The target is an ASCH domain-containing protein from Candidatus Thermoplasmatota.

Target sequence: MRLDFSREFVDLILRGRKRSTLRLGPKPLFPGLVVELTTGGRRFGRALVREVRFLLWSEVTEEIARMDGFGSRAELEEALERIYGRRPRNGDFFTLIVFELL

Starting minibinder sequence: DVKEELNQKRAQLKRIIKQLYEALRRNGGANDEDKKKEFMATFKQLRKAVKALRKELGLDEEEEEEEEEEDDDEEERARRRRQ

The predicted pose of the binder on its target:
Amino acid sequence: MRLDFSREFVDLILRGRKRSTLRLGPKPLFPGLVVELTTGGRRFGRALVREVRFLLWSEVTEEIARMDGFGSRAELEEALERIYGRRPRNGDFFTLIVFELL
Amino acid sequence: DVKEELNQKRAQLKRIIKQLYEALRRNGGANDEDKKKEFMATFKQLRKAVKALRKELGLDEEEEEEEEEEDDDEEERARRRRQ
């Protein structure tokens, strides 16, 4: 099982500033899985999935944004727009995956 | 021990399946065919994981959903990320 990240997030993850990832749509992950962390197909670490939550964008909080490595929900929103090509809508469905680097 | 850890994983996985079902209902996804299809594919993968854990625990007392139609990797694997 792999979680792929843009290169810009690799250092945030390795330094412990990004401890979760928010993925569009339902994802088949659950607590207790060990996943490979990759960027551009290259592995840079492994992580233990600690928590999985299914959230609407409207349910994503400032606390979640900080755990995800951003200073605010607005910064997270801007990053999601860059990644997905549009701003998230309140009804967009996300999987929040909280992980611990191994 | 290992058996205890596998039982805990199985219980967590069942909770996640329940949470996903509730999320589908709360999100109104029953009226959106694309959402339903995406959720059903995810349910199938999670139920496959439950089946595997039951097998490792020796609890194969009643299961019939023979699934043999694996599409193990047609997913986008190079996708990524995220934020």
């Amino acid at each position: 099982m792999r979680l792929d990240f843009s290169r810009e997030f690799v250092d945030l993850i390795l330094r412990g500033r990004k401890r979760s990832t928010l993925r569009l749509g339902p994802k088949p992950l659950f607590p207790g899985l060990v996943v490979e962390l990759t960027t551009g197909g290259r592995r840079f670490g492994r992580a233990l999935v600690r928590e999985v939550r299914f959230l609407l964008w409207s349910e994503v909080t400032e606390e979640i944004a900080r755990m995800d490595g951003f200073g605010s929900r607005a910064e997270l929103e801007e990053a999601l727009e860059r990644i997905y090509g549009r701003r998230p809508r309140n009804g967009d469905f996300f999987t929040l995956i909280v992980f611990e680097l191994l | 021990d290992v058996k205890e850890e596998l039982n805990q994983k199985r219980a967590q996985l069942k909770r996640i399946i329940k949470q996903l079902y509730e999320a589908l209902r709360r999100n109104g996804g029953a009226n959106d065919e694309d959402k339903k299809k995406e959720f059903m594919a995810t349910f199938k993968q999670l139920r496959k994981a439950v089946k595997a854990l039951r097998k490792e625990l020796g609890l194969d007392e009643e299961e019939e959903e023979e699934e043999e139609e694996e599409d193990d990797d047609e997913e986008e694997r190079a996708r990524r990320r995220r934020q």

All structures and binding effects described here are computed predictions, not measurements.

What does L46Y do in helix 2 of the starting design, the initial template? The mutant ranks worse and is set aside. Tyrosine brings a larger ring and a hydroxyl in place of leucine, but neither design can be placed reliably on the target, so contacts cannot explain the result.

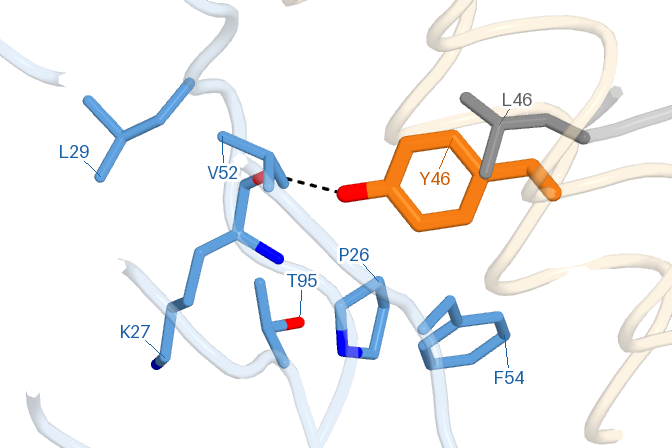
L46Y, with the old binder laid onto the new pose, the old side chain in gray, the new one in orange, and target Pro26, Lys27, Leu29, Val52, Phe54 and Thr95 in blue. In every panel, a dashed line is a polar contact in that particular model; the description keeps to bonds found in a majority of the models.

How does L20P, in helix 1, affect the design? It is predicted to diminish binding. The binding mode is uncertain before and after, though proline lacks a backbone NH and may disrupt the helix.

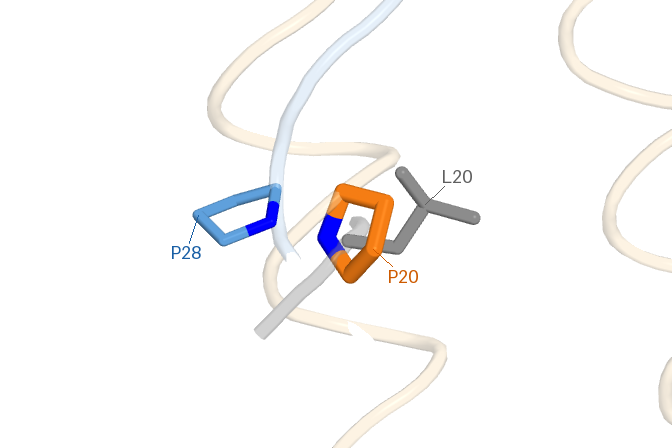
L20P near target Pro28, with the old binder laid onto the new pose.

What follows from I16K on the same helix? This mutant is expected to be a weaker binder. A branched hydrocarbon gives way to a long, positively charged side chain, but neither version has dependable contacts to interpret.

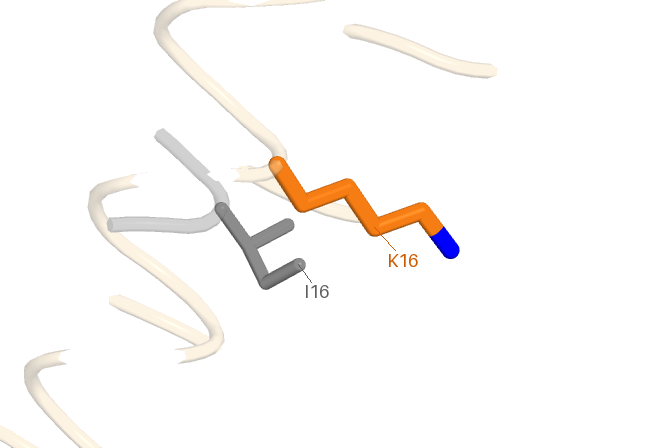
I16K, with the old binder overlaid on the new pose and no target residue close enough to draw.

How does the helix 1 replacement L20Q fare? It brings a predicted loss. The binder's placement remains unresolved, so it is only an inference that this position prefers leucine's nonpolar surface to a polar amide.

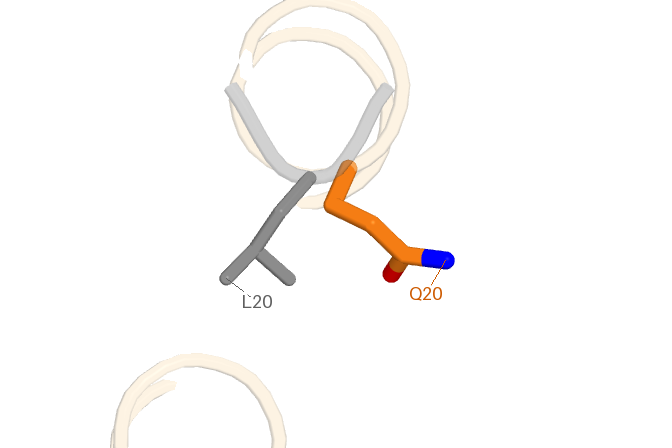
L20Q, with the old binder superimposed on the new pose and no target residue in drawing range.

What is the effect of L13E, earlier in helix 1? The mutant is predicted to bind more weakly, and the starting design remains the template. Glutamate puts a negative charge at a hydrophobic position, but without a trustworthy pose for either design, the cause stays open.

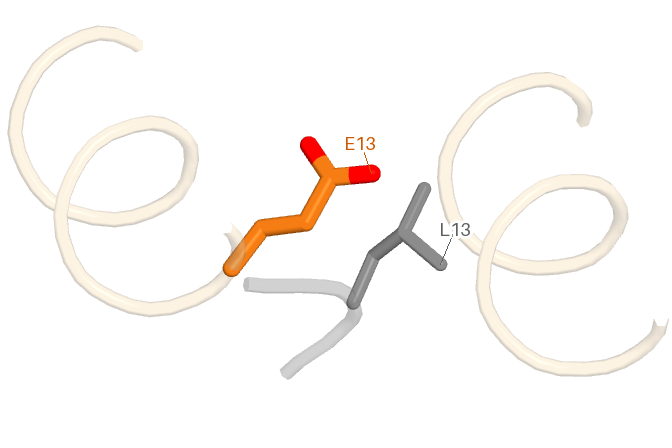
L13E, with the old binder laid onto the new pose and no target residue near enough to show.

What happens with I16T in helix 1? The result is a large predicted gain, and this mutant becomes the template. The Ile16 design has no settled position on the target, whereas Thr16 rests against target Phe30, in a loop, and Phe54, in a strand. Threonine keeps isoleucine's branched shape but is smaller, and it still offers a methyl group to the aromatic rings. Since lysine ranks worse here, compact size is a likelier explanation than polarity alone.

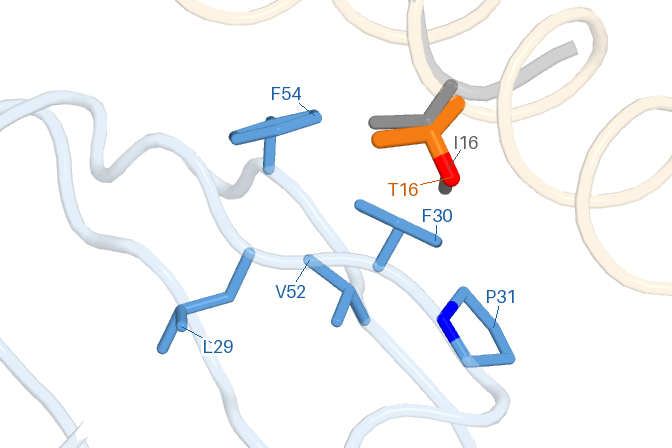
I16T among target Leu29, Phe30, Pro31, Val52 and Phe54.

How does this template respond to N27Y, toward the end of helix 1? It ranks about the same, so the replacement is not kept. Binder Asn27 touches target Leu56, and tyrosine reaches Phe93 as well. However, the pose shifts, and hydrogen bonds are lost from binder Arg26 to the backbone of target Phe54 and from binder Lys35 to that of target Gly91. The added packing and the lost bonds may offset each other.

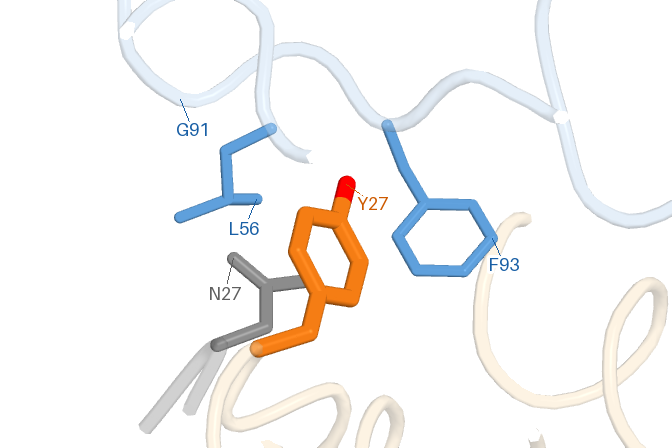
N27Y with target Leu56, Gly91 and Phe93.

What comes of L13A in helix 1? It is predicted to boost binding and joins I16T in the template. Alanine keeps leucine's contact with target Phe30, and binder Ala49, on helix 2, now meets that ring too. The shorter side chain plausibly lets both helices settle around Phe30, while staying nonpolar as glutamate does not.

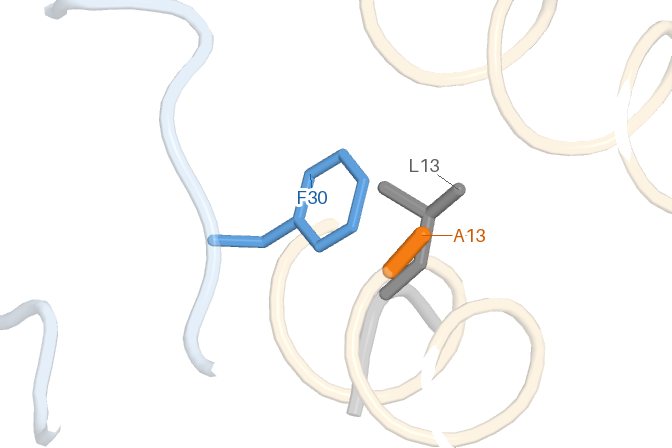
L13A beside target Phe30.

What does E33P do in helix 2? Predicted binding is essentially unchanged, and the template keeps Glu33. Neither side chain makes lasting contact with the target, which may explain the tolerance. Binder Leu53 gains a contact with target Phe30, with no evident benefit.

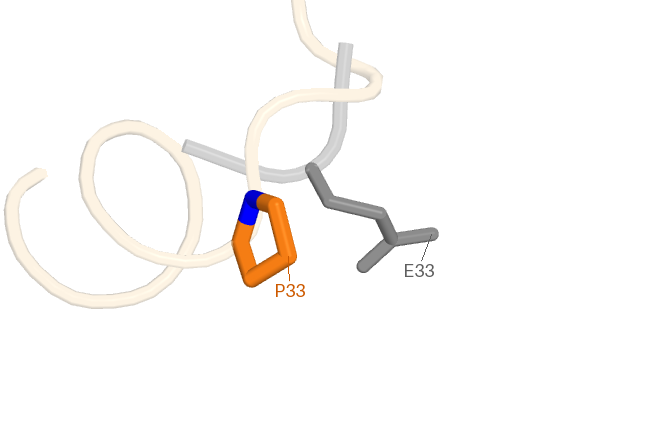
E33P, with no target residue close enough to draw.

How does L20I, in helix 1, compare with the template? It is predicted to bind far more weakly. Binder Leu20 lies against target Phe54, but with isoleucine the binder no longer docks in a reliable way. The two side chains are equal in size and similarly hydrophobic, so shape probably matters: isoleucine branches nearer the backbone, which may suit both the helix and the interface less well.

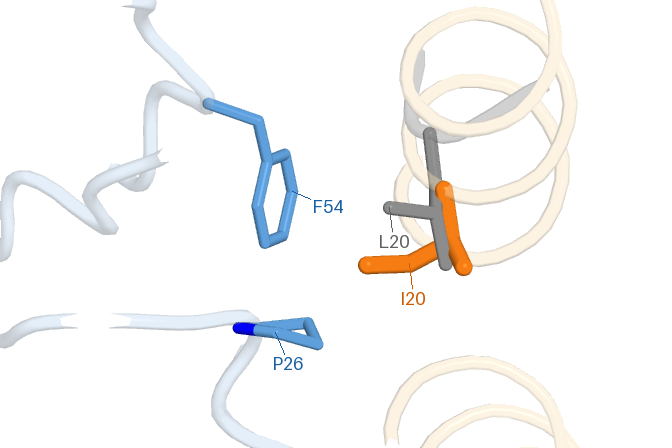
L20I with target Pro26 and Phe54.

What is the outcome of N27I in helix 1? The mutant is predicted to bind more tightly and becomes the template, carrying I16T and L13A with it. In the outgoing template, Asn27 already touches target Leu56 and Phe93. Isoleucine keeps both partners, and binder Leu20 now reaches Phe93 too. A medium-sized nonpolar side chain probably matches these hydrophobic strand residues better than an amide does, without the rearrangement seen with the bulkier tyrosine.

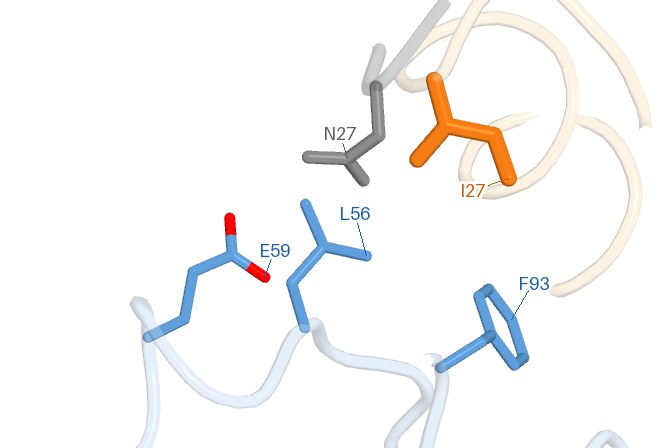
N27I with target Leu56, Glu59 and Phe93.

What happens at the neighboring binder position with R26W? This is a large predicted loss. Binder Arg26 forms a salt bridge with target Glu59 and a hydrogen bond to the backbone of target Phe54, while the tryptophan mutant has no well-defined binding mode. A rigid, uncharged ring cannot supply the salt bridge, and the result suggests that arginine's polar links help hold the binder in place.

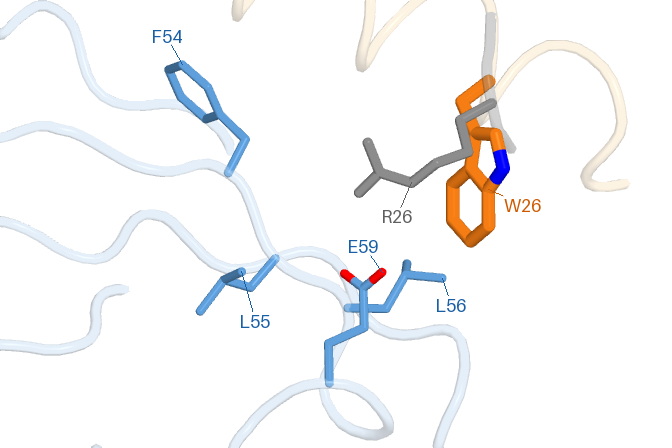
R26W with target Phe54, Leu55, Leu56 and Glu59.

How does Q12N, in helix 1, fare? It ranks level with the template and is not adopted. Like glutamine, the shorter asparagine sits against target Pro31, and it adds a hydrogen bond to that residue's backbone. Binder Lys9 also picks up a contact with target Gly32. The new bond may do little more than replace bonds to water.

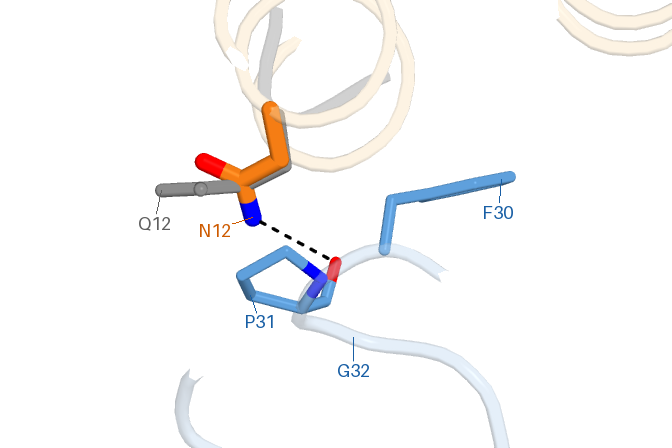
Q12N alongside target Phe30, Pro31 and Gly32.

What does L46W do in helix 2? The mutant is expected to be a much weaker binder. Binder Leu46 leans on Pro28 in the target's loop, and with tryptophan the placement of the whole binder becomes uncertain. Tyrosine also ranks worse here, in the starting design, so large aromatic rings may crowd either the loop or the binder's own helices.

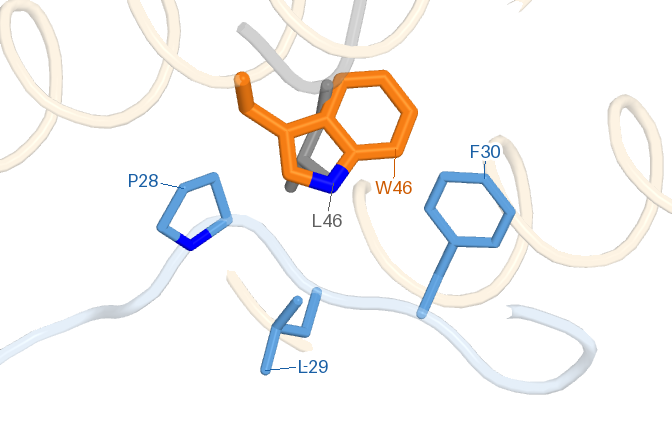
L46W with target Pro28, Leu29 and Phe30.

What effect does D1S have at the binder's N-terminus? There is no appreciable predicted change, and the template stays as it is. Neither aspartate nor serine at this loop position engages the target consistently, so the charge here seems to matter little.

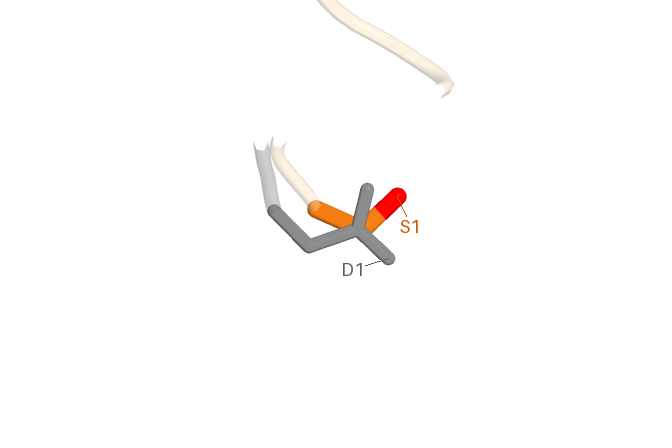
D1S, with no target residue in drawing range.

What follows from Q19N in helix 1? The mutant is predicted to bind about as well as the template, which retains Gln19. Both amides contact target Phe54, so shortening the side chain by one carbon appears to preserve what this position offers.

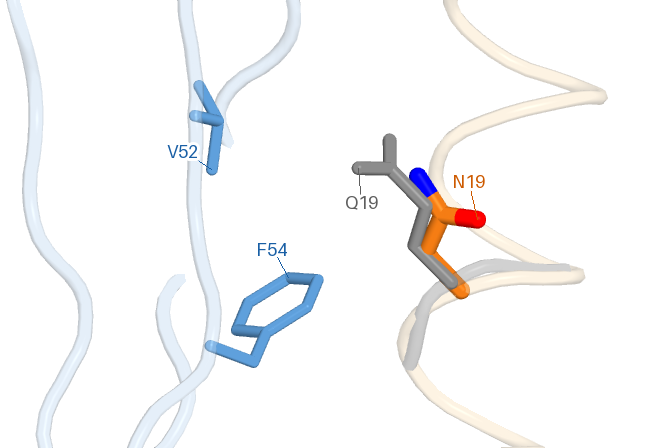
Q19N with target Val52 and Phe54.

How does the design respond to L20M in helix 1? It ranks far worse and is not kept. Binder Leu20 spans target Phe54 and Phe93, whereas methionine retains only Phe54. Its flexible, unbranched chain may fill the space by the two rings poorly. Together with the predicted losses for proline, glutamine and isoleucine, this points to a need for leucine's particular shape as well as its hydrophobicity.

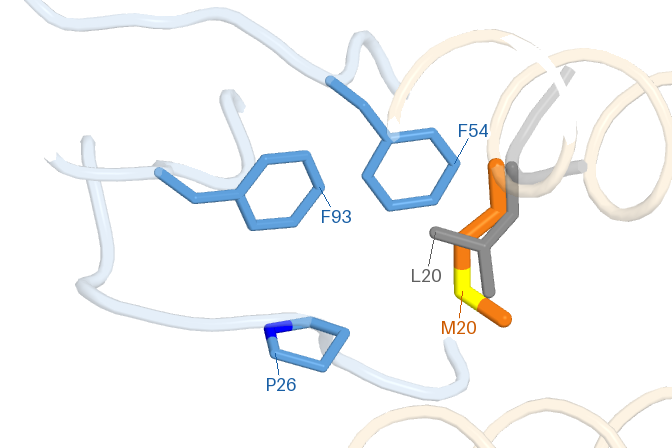
L20M with target Pro26, Phe54 and Phe93.

The best design overall combines L13A, I16T and N27I. It ranks far better than the starting design, and its interface is predicted with confidence.

Final sequence: DVKEELNQKRAQAKRTIKQLYEALRRIGGANDEDKKKEFMATFKQLRKAVKALRKELGLDEEEEEEEEEEDDDEEERARRRRQ

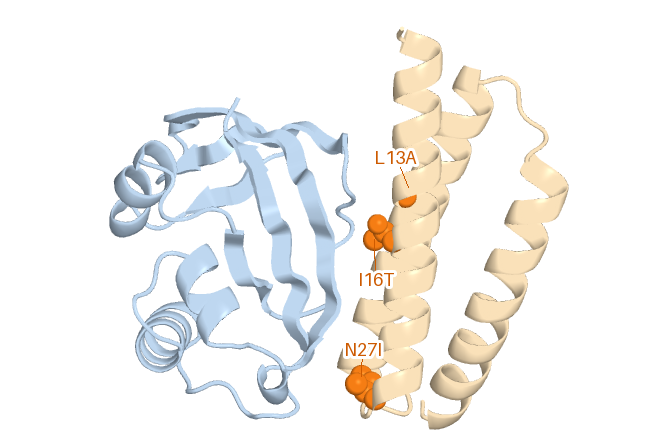
The whole final complex, with the target in pale blue, the binder in pale orange, and the side chains changed by L13A, I16T and N27I as orange spheres.

The predictions favor a binder that covers the target's nonpolar surface with closely fitted side chains from two helices. On helix 1, they favor small residues by target Phe30: alanine at 13 and threonine at 16, which also meets Phe54. Binder position 20 calls for leucine against target Phe54 and Phe93. Binder Ala23 also touches Phe93, and position 27 suits a medium-sized hydrophobic residue such as isoleucine against target Leu56 and Phe93. Arginine at binder position 26 adds polar links to target Glu59 and the Phe54 backbone. Binder positions 12 and 19, facing target Pro31 and Phe54 respectively, accept either glutamine or asparagine.

On helix 2, the predictions favor keeping Leu46 against target Pro28. Binder Glu38, Phe39, Thr42 and Gln45 line the target loop from Pro26 to Pro28, with Thr42 hydrogen bonding to the Pro26 backbone and Phe39 also reaching target Phe93, while binder Ala49 meets target Phe30. The preferences of these neighboring positions are untested.

The replacements to avoid in the binder are large aromatics at 46, tryptophan in place of Arg26, and even conservative substitutes for Leu20. Glutamate at 13 and lysine at 16 are also disfavored, at least in the starting design. An extra contact does not by itself bring a predicted gain, and the size and shape of each side chain appear to count for more.